Client: The target is a PPOX class F420-dependent oxidoreductase, with this sequence: MESIPEAFRDLFERETFANFATLMPGGTPQVTPVWIDRDDEGHLLVNTARGRRKTKNVERDPKVGVCVMDPDDPYRYVSVRGEVVEVTEDGAVEHIDELARRYMDVEEYPNHGEEAGPRVIVRIRPDRVVTSGE

The starting nanobody is: QVQLQESGGGLVQPGGSLRLSCAASGFTLGNYVMSWVRQAPGEGREWVSSILGSDGNTWYADSVKGRFTIARDNVKNTLYLLMDSLKSDDTAVYYCAKSDPDDLDLENAYWGQGTQVTVSS

Modelled complex:
Amino acid sequence: MESIPEAFRDLFERETFANFATLMPGGTPQVTPVWIDRDDEGHLLVNTARGRRKTKNVERDPKVGVCVMDPDDPYRYVSVRGEVVEVTEDGAVEHIDELARRYMDVEEYPNHGEEAGPRVIVRIRPDRVVTSGE
Amino acid sequence: QVQLQESGGGLVQPGGSLRLSCAASGFTLGNYVMSWVRQAPGEGREWVSSILGSDGNTWYADSVKGRFTIARDNVKNTLYLLMDSLKSDDTAVYYCAKSDPDDLDLENAYWGQGTQVTVSS
């Protein structure tokens, strides 16, 4: 497990979108923008719901990629190759509320209970971390 | 029950204008990312425009920028697409789509049934 350097932690404290790569059946990557977070242990966190394509993909094949790019400097980024180690409903509603405060500037995620499936946290172990810029 | 009902399509001459509406029920439209997506005969779906729920920021495909305007009316719970300077290339079925703010993958969106726009002389 590799760690995100301290100099790049700001990218996870802002409303920065990450490009999240997951594997389709058959192995083709799907890449979509997501909200991104990290926990105190150095895992990356993606909050999603069961039934979404990215969620189905990681439940079948845990290999993932994440790129978090500075929106003000495209040459400054964190690139992660990793593996999903947990998909859990525990704390997922509280976590999406925290993300909604960051990304939407609201106190709570506005649409609880309207998703087709339960909220989950996708916990990602960073296996390789590459940074660019300062 | 989530429902999206598009209307306002029709036949128009090149250079003309149309306003599409998408009446939403079963959810508060302003809490979601709302998009217009079109599909011409024999082609894939093409994203046209989106309006973000929390801040109202708008985004447009390059092919429509300057000619189309996305808008919403939160009182009527209705999304609009104002189309000006229409060209034959704009002929398509136009769909509105509802996405969660944290999930911009249109494959996960809820789609309306569409309204036909035909631009011909």

Consultant: Every structure and binding outcome discussed here is computed rather than measured.

Client: Numbering each chain sequentially, what happens with D102Q in the binder's CDR3?

Consultant: Asp102 forms salt bridges with the target's Arg52 and Arg119, hydrogen-bonds to Tyr109, and lies against Trp35, Ile96 and Tyr109. Predicted affinity decreases, so Asp102 stays. Glutamine keeps the packing but loses the salt bridges and that hydrogen bond, suggesting that this spot between arginines suits a negative charge.

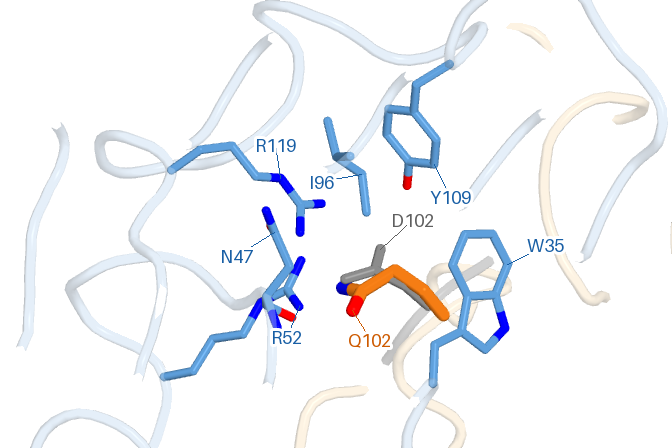
D102Q, old side chain gray and new orange, with target Trp35, Arg52, Tyr109 and Arg119 in blue. In every panel, a dashed line is a polar contact in that particular model; the text counts only contacts that most of the models share.

Client: What about D103W with L104I?

Consultant: In CDR3, Asp103 pairs with the target's Arg52 and Lys54, while Leu104 rests on target Pro33. The calculation strongly disfavors the pair, and it is dropped. The variant cannot be placed reliably on the target, and neither change can be blamed alone.

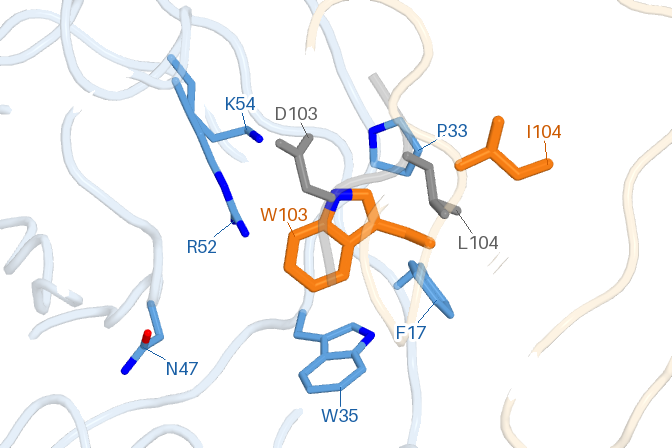
D103W and L104I laid onto the parent's pose, near target Pro33, Arg52 and Lys54.

Client: And D105E, further along that loop?

Consultant: Asp105 hydrogen-bonds to the target's Gln30 and touches Thr32. Predicted affinity is essentially unchanged, and the parent sequence stands. The longer glutamate only grazes Thr32, so the bond to Gln30 seems dispensable.

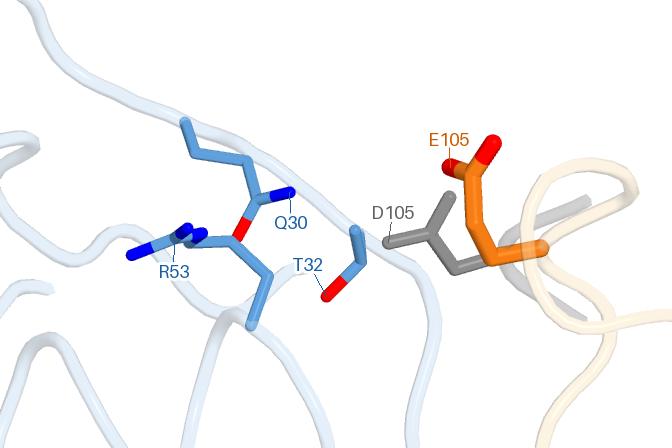
D105E beside target Gln30, Thr32 and Arg53.

Client: How does the trial combining G53Y and D100S fare?

Consultant: Gly53 in CDR2 has no lasting target contact, and Asp100 in CDR3 forms a salt bridge with target Arg52. The variant is predicted to bind better and becomes the parent sequence. Tyr53 meets the target's Met104 and hydrogen-bonds to its Tyr103 backbone, while Ser100 brushes target Arg52, Tyr109 and Glu115. Filling empty space may help, as may removing an acid near Glu115, but the trial cannot separate them.

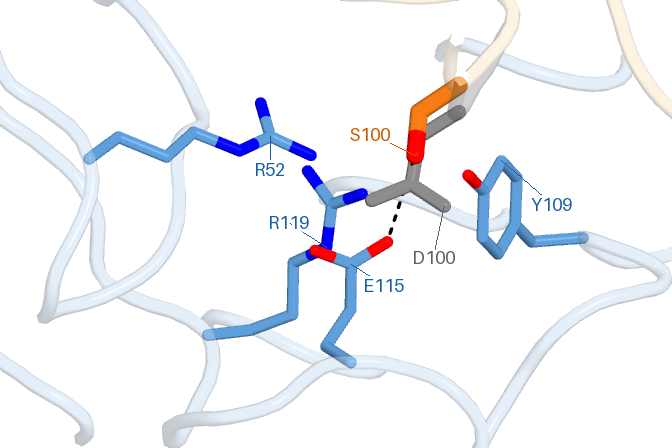
D100S among target Arg52, Tyr109, Glu115 and Arg119.

Client: What do Y32T and D103Y do together?

Consultant: Tyr32 in CDR1 lies against the target's Asn111 and hydrogen-bonds to Glu114; binder Asp103 still bridges target Arg52 and Lys54. Predicted affinity decreases sharply, and neither change is kept. No trustworthy complex emerges, so contacts cannot show whether losing the ring or the charge matters more.

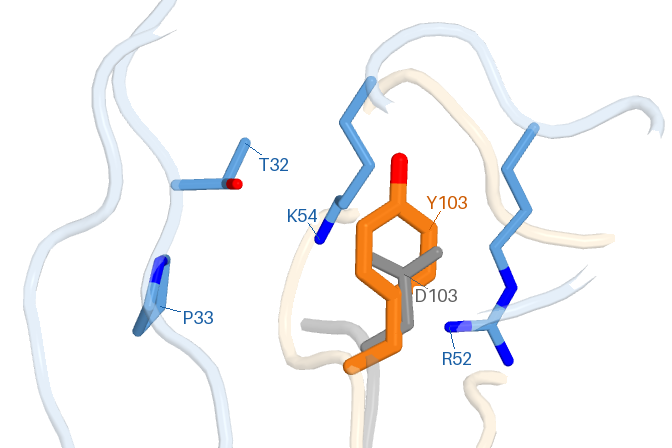
D103Y with target Thr32, Pro33, Arg52 and Lys54.

Client: And Y32F alone?

Consultant: This removes the hydroxyl from Tyr32, the hydrogen-bond partner of target Glu114. The calculation is about indifferent, so tyrosine stays. Phe32 sits against the target's Asn111 and Glu114, and binder Lys98 gains a bond to the Glu114 backbone. The ring probably matters more than its hydroxyl.

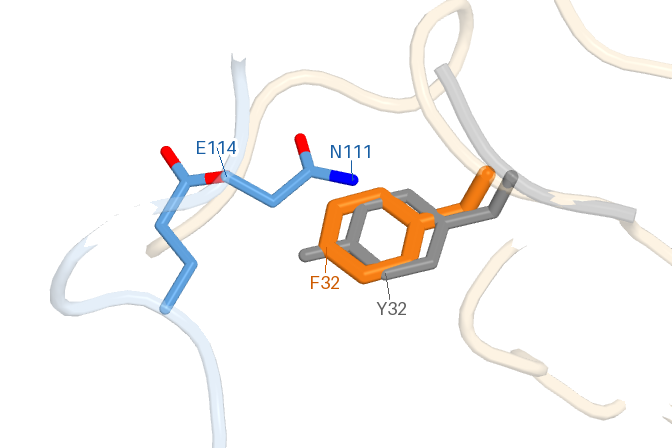
Y32F next to target Asn111 and Glu114.

Client: What about P101W in CDR3?

Consultant: Pro101 nestles among the target's Trp35, Met104 and Tyr109, its backbone hydrogen-bonding to Trp35. The variant is predicted to bind worse and is set aside. Tryptophan still touches Trp35 and Met104 but loses Tyr109 and the hydrogen bond. Compact, rigid proline likely fits this site better than a bulky aromatic.

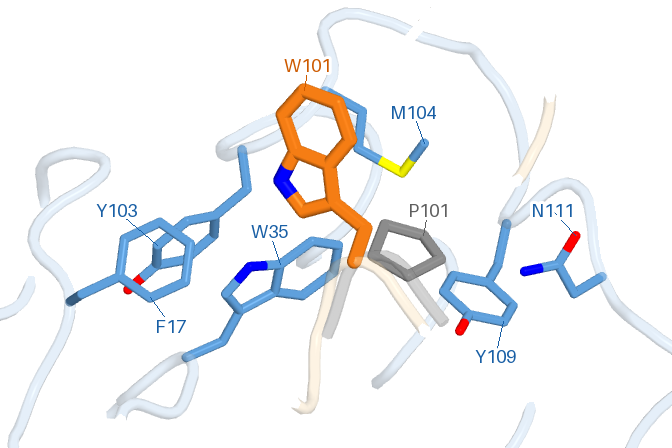
P101W among target Trp35, Tyr103, Met104 and Tyr109.

Client: What does D103R do?

Consultant: It reverses the charge of Asp103, the partner of target Arg52 and Lys54. The change is disfavored by the calculation, so aspartate remains. Arginine still contacts Arg52, but the salt bridges give way to neighboring positive charges, which presumably repel.

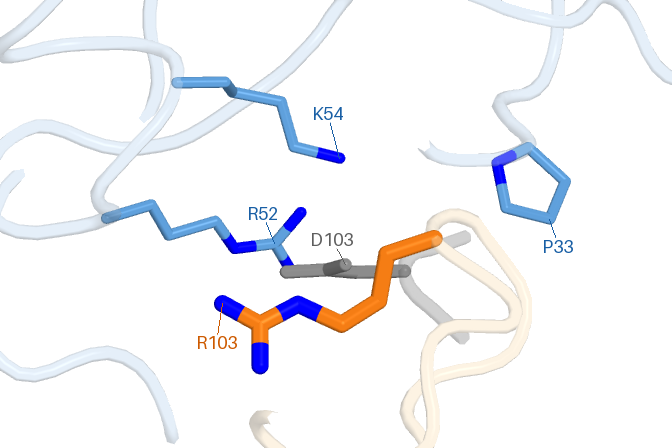
D103R near target Pro33, Arg52 and Lys54.

Client: How about F27V in CDR1?

Consultant: Phe27 only skims target Glu114. Predicted affinity holds about level, and the change is not carried forward. Valine makes the same marginal contact, so the ring appears to add little at the interface.

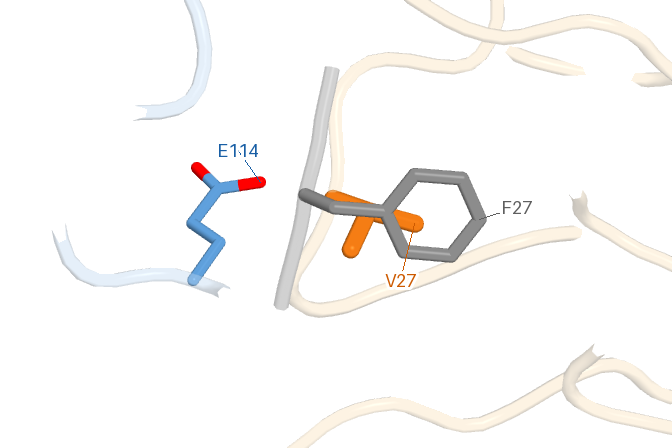
F27V alongside target Glu114.

Client: And N31F, in the same loop?

Consultant: Asn31 rests against target Pro110, with its backbone hydrogen-bonded to target Asn111. Predicted affinity increases greatly, and N31F joins the parent sequence. Phe31 keeps those contacts and also reaches target Met104. Binder Tyr53 trades its bond to target Tyr103 for packing and hydrogen bonding with Trp35, and binder Ser54 bonds to the Met104 backbone. A hydrophobic ring plausibly covers this methionine and proline surface better than a polar amide.

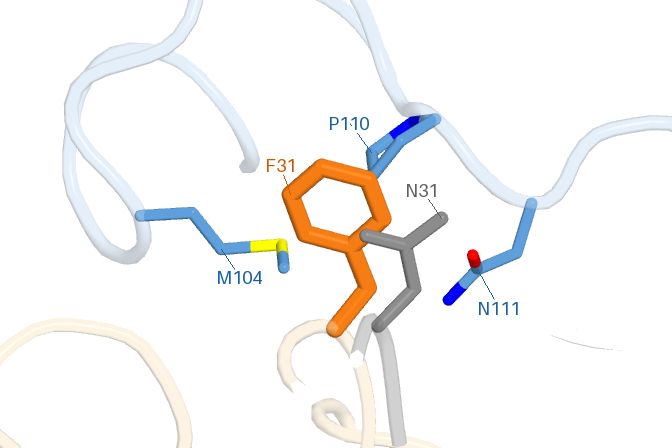
N31F with target Met104, Pro110 and Asn111.

Client: What comes of F27H with E107N?

Consultant: Both old residues are peripheral: Phe27 grazes target Glu114, and Glu107 in CDR3 grazes target Gln30. The variant is predicted to bind far worse and is discarded. His27 settles against Glu114, Asn107 has no stable contact, and binder Tyr53 and Ser54 lose their links to target Trp35 and Met104, respectively. Those distant losses may contribute, but the local contacts don't explain so large a drop, and neither change is isolated.

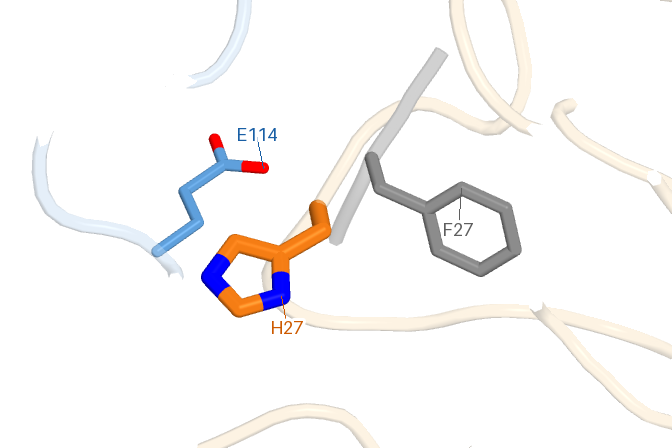
F27H beside target Glu114.

Client: How does Y32H compare with the parent sequence?

Consultant: Tyr32 still leans on the target's Asn111 and bonds to Glu114. Predicted affinity decreases, so tyrosine is retained. Histidine hydrogen-bonds to both, yet binder Tyr53 loses contact with target Trp35, and binder Asp102 loses its backbone bond there. Added polar contacts apparently cannot replace the larger, more hydrophobic ring.

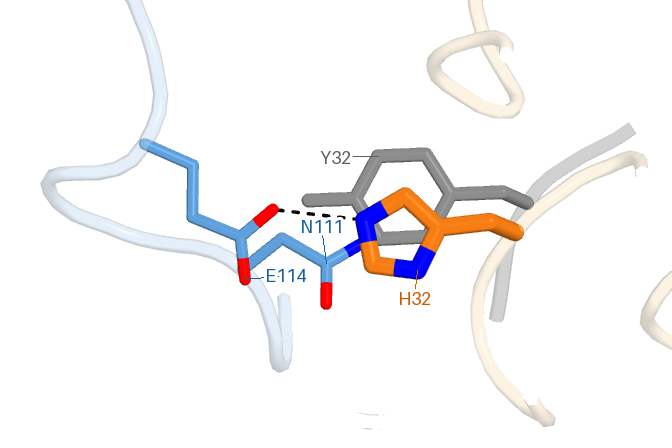
Y32H with target Asn111 and Glu114.

Client: What about P101Y?

Consultant: It replaces the proline seated against target Trp35, Met104 and Tyr109. The calculation strongly disfavors it, and Pro101 stays. Tyrosine keeps the backbone bond to Trp35 but loses Tyr109, while binder Phe31 parts from Met104 and binder Tyr53 from Trp35. As with tryptophan, extra bulk seems to unsettle neighboring contacts.

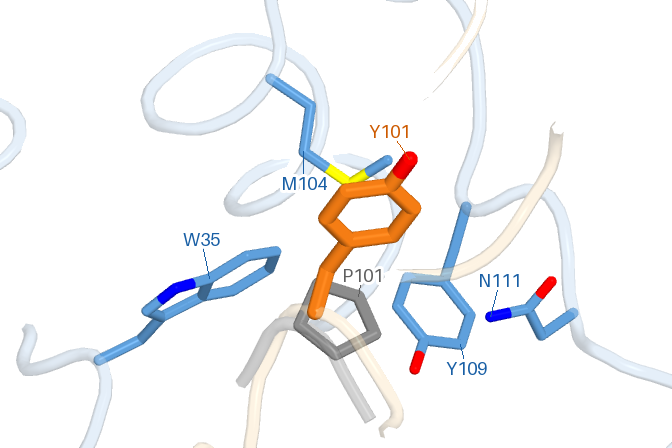
P101Y amid target Trp35, Met104, Tyr109 and Asn111.

Client: And Y32Q?

Consultant: A flexible amide replaces the tyrosine that contacts target Asn111 and Glu114. This variant is predicted to bind much worse and is not kept. Gln32 hydrogen-bonds to Asn111 but no longer lies against it or bonds to Glu114. Binder Phe31 loses its backbone bond to Asn111, and binder Tyr53 leaves target Trp35. The aromatic ring may help position the surrounding loops.

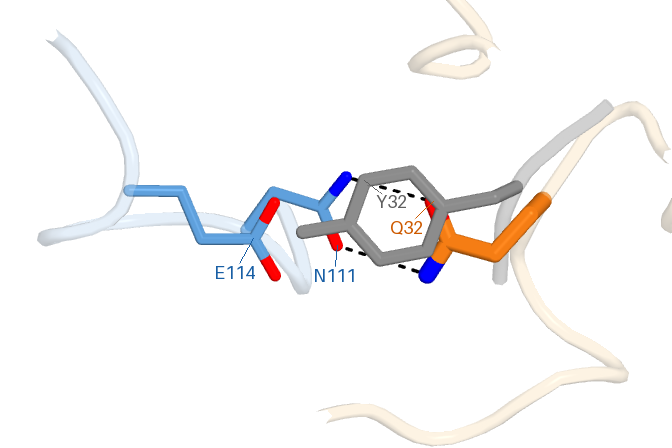
Y32Q near target Asn111 and Glu114.

Client: What happens with N108E in CDR3?

Consultant: Asn108 lies against target Arg52. The change is favored by the calculation and enters the parent sequence. Glu108 keeps that contact and adds a hydrogen bond to the backbone of target Arg53. Its longer reach and negative charge probably suit this basic stretch, although no salt bridge appears.

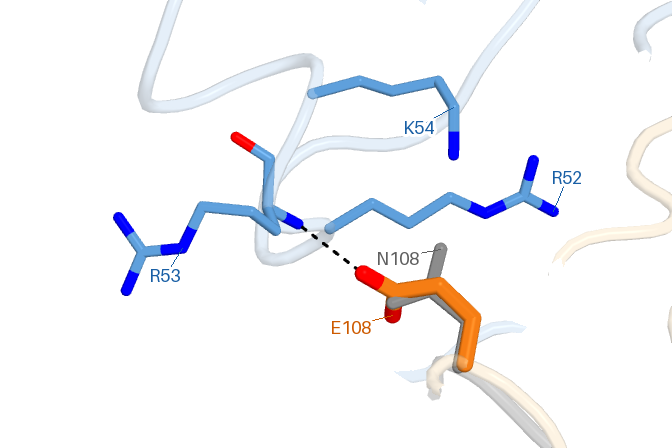
N108E alongside target Arg52, Arg53 and Lys54.

Client: How does D103L fare?

Consultant: A nonpolar side chain replaces the aspartate paired with target Arg52 and Lys54. Predicted affinity decreases steeply, so Asp103 is kept. Leucine touches Arg52 without the salt bridges, and binder Ser54, Ser100 and Asp102 also lose hydrogen bonds. Together with D103R, this suggests that the position needs its negative charge.

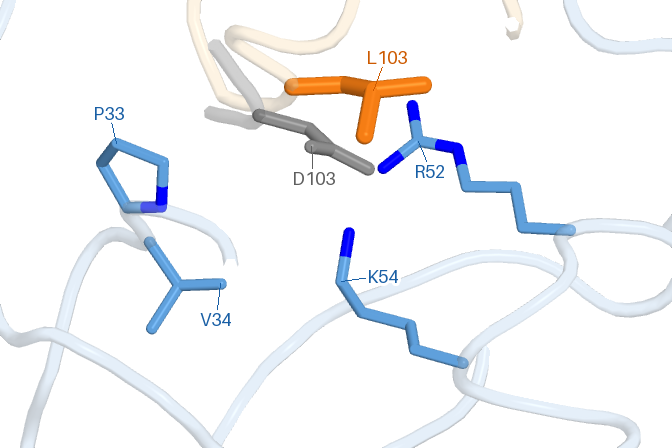
D103L with target Pro33, Val34, Arg52 and Lys54.

Client: And E107R?

Consultant: Glu107 makes only glancing contact with target Gln30. The variant is predicted to bind about equally well, and the parent sequence stands. Arginine lies more fully against Gln30, but this edge of the interface seems to accept either charge.

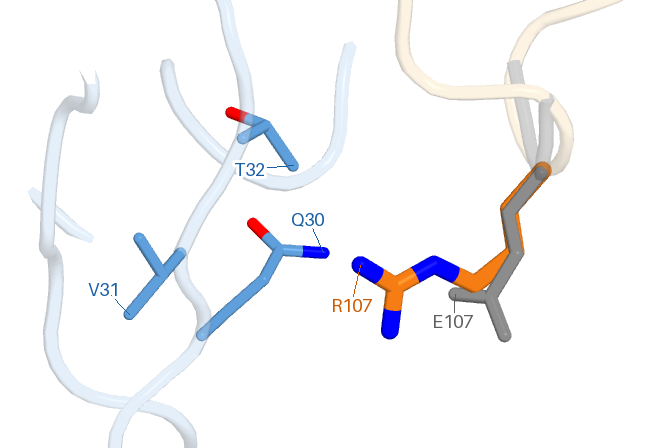
E107R near target Gln30, Val31 and Thr32.

Client: Which design comes out best overall?

Consultant: The one carrying N31F, G53Y, D100S and N108E. It is predicted to bind far better than the start, with a confidently modelled interface: QVQLQESGGGLVQPGGSLRLSCAASGFTLGFYVMSWVRQAPGEGREWVSSILYSDGNTWYADSVKGRFTIARDNVKNTLYLLMDSLKSDDTAVYYCAKSSPDDLDLEEAYWGQGTQVTVSS

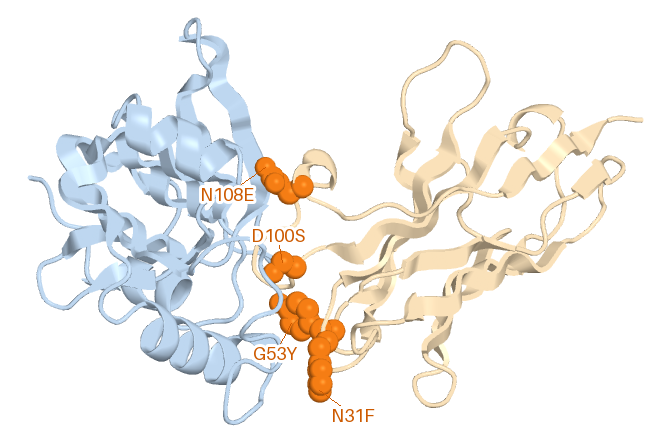
The final complex, target pale blue and binder pale orange, with side chains that differ from the start as orange spheres.

Client: So what does this target want from a binder?

Consultant: The predictions favor acidic CDR3 residues facing the target's basic patch: Asp102 for Arg52 and Arg119, Asp103 for Arg52 and Lys54, and Glu108 for Arg52 and the Arg53 backbone. An acid is not needed everywhere, since binder Ser100 ends up hydrogen-bonded to target Arg52, Tyr109, Glu115 and Arg119.

They also favor covering the target's Trp35, Met104 and Pro110 with the binder's compact Pro101 and aromatic Phe31 and Tyr53, though the benefit of G53Y is never separated from D100S. Binder position 32 does best with tyrosine or phenylalanine against target Asn111. Binder positions 27, 105 and 107 tolerate the single changes tried, but F27H with E107N fares badly. The predictions argue against removing the binder's charge at 102 or 103, putting a bulky aromatic at 101, or placing a smaller polar side chain at 32.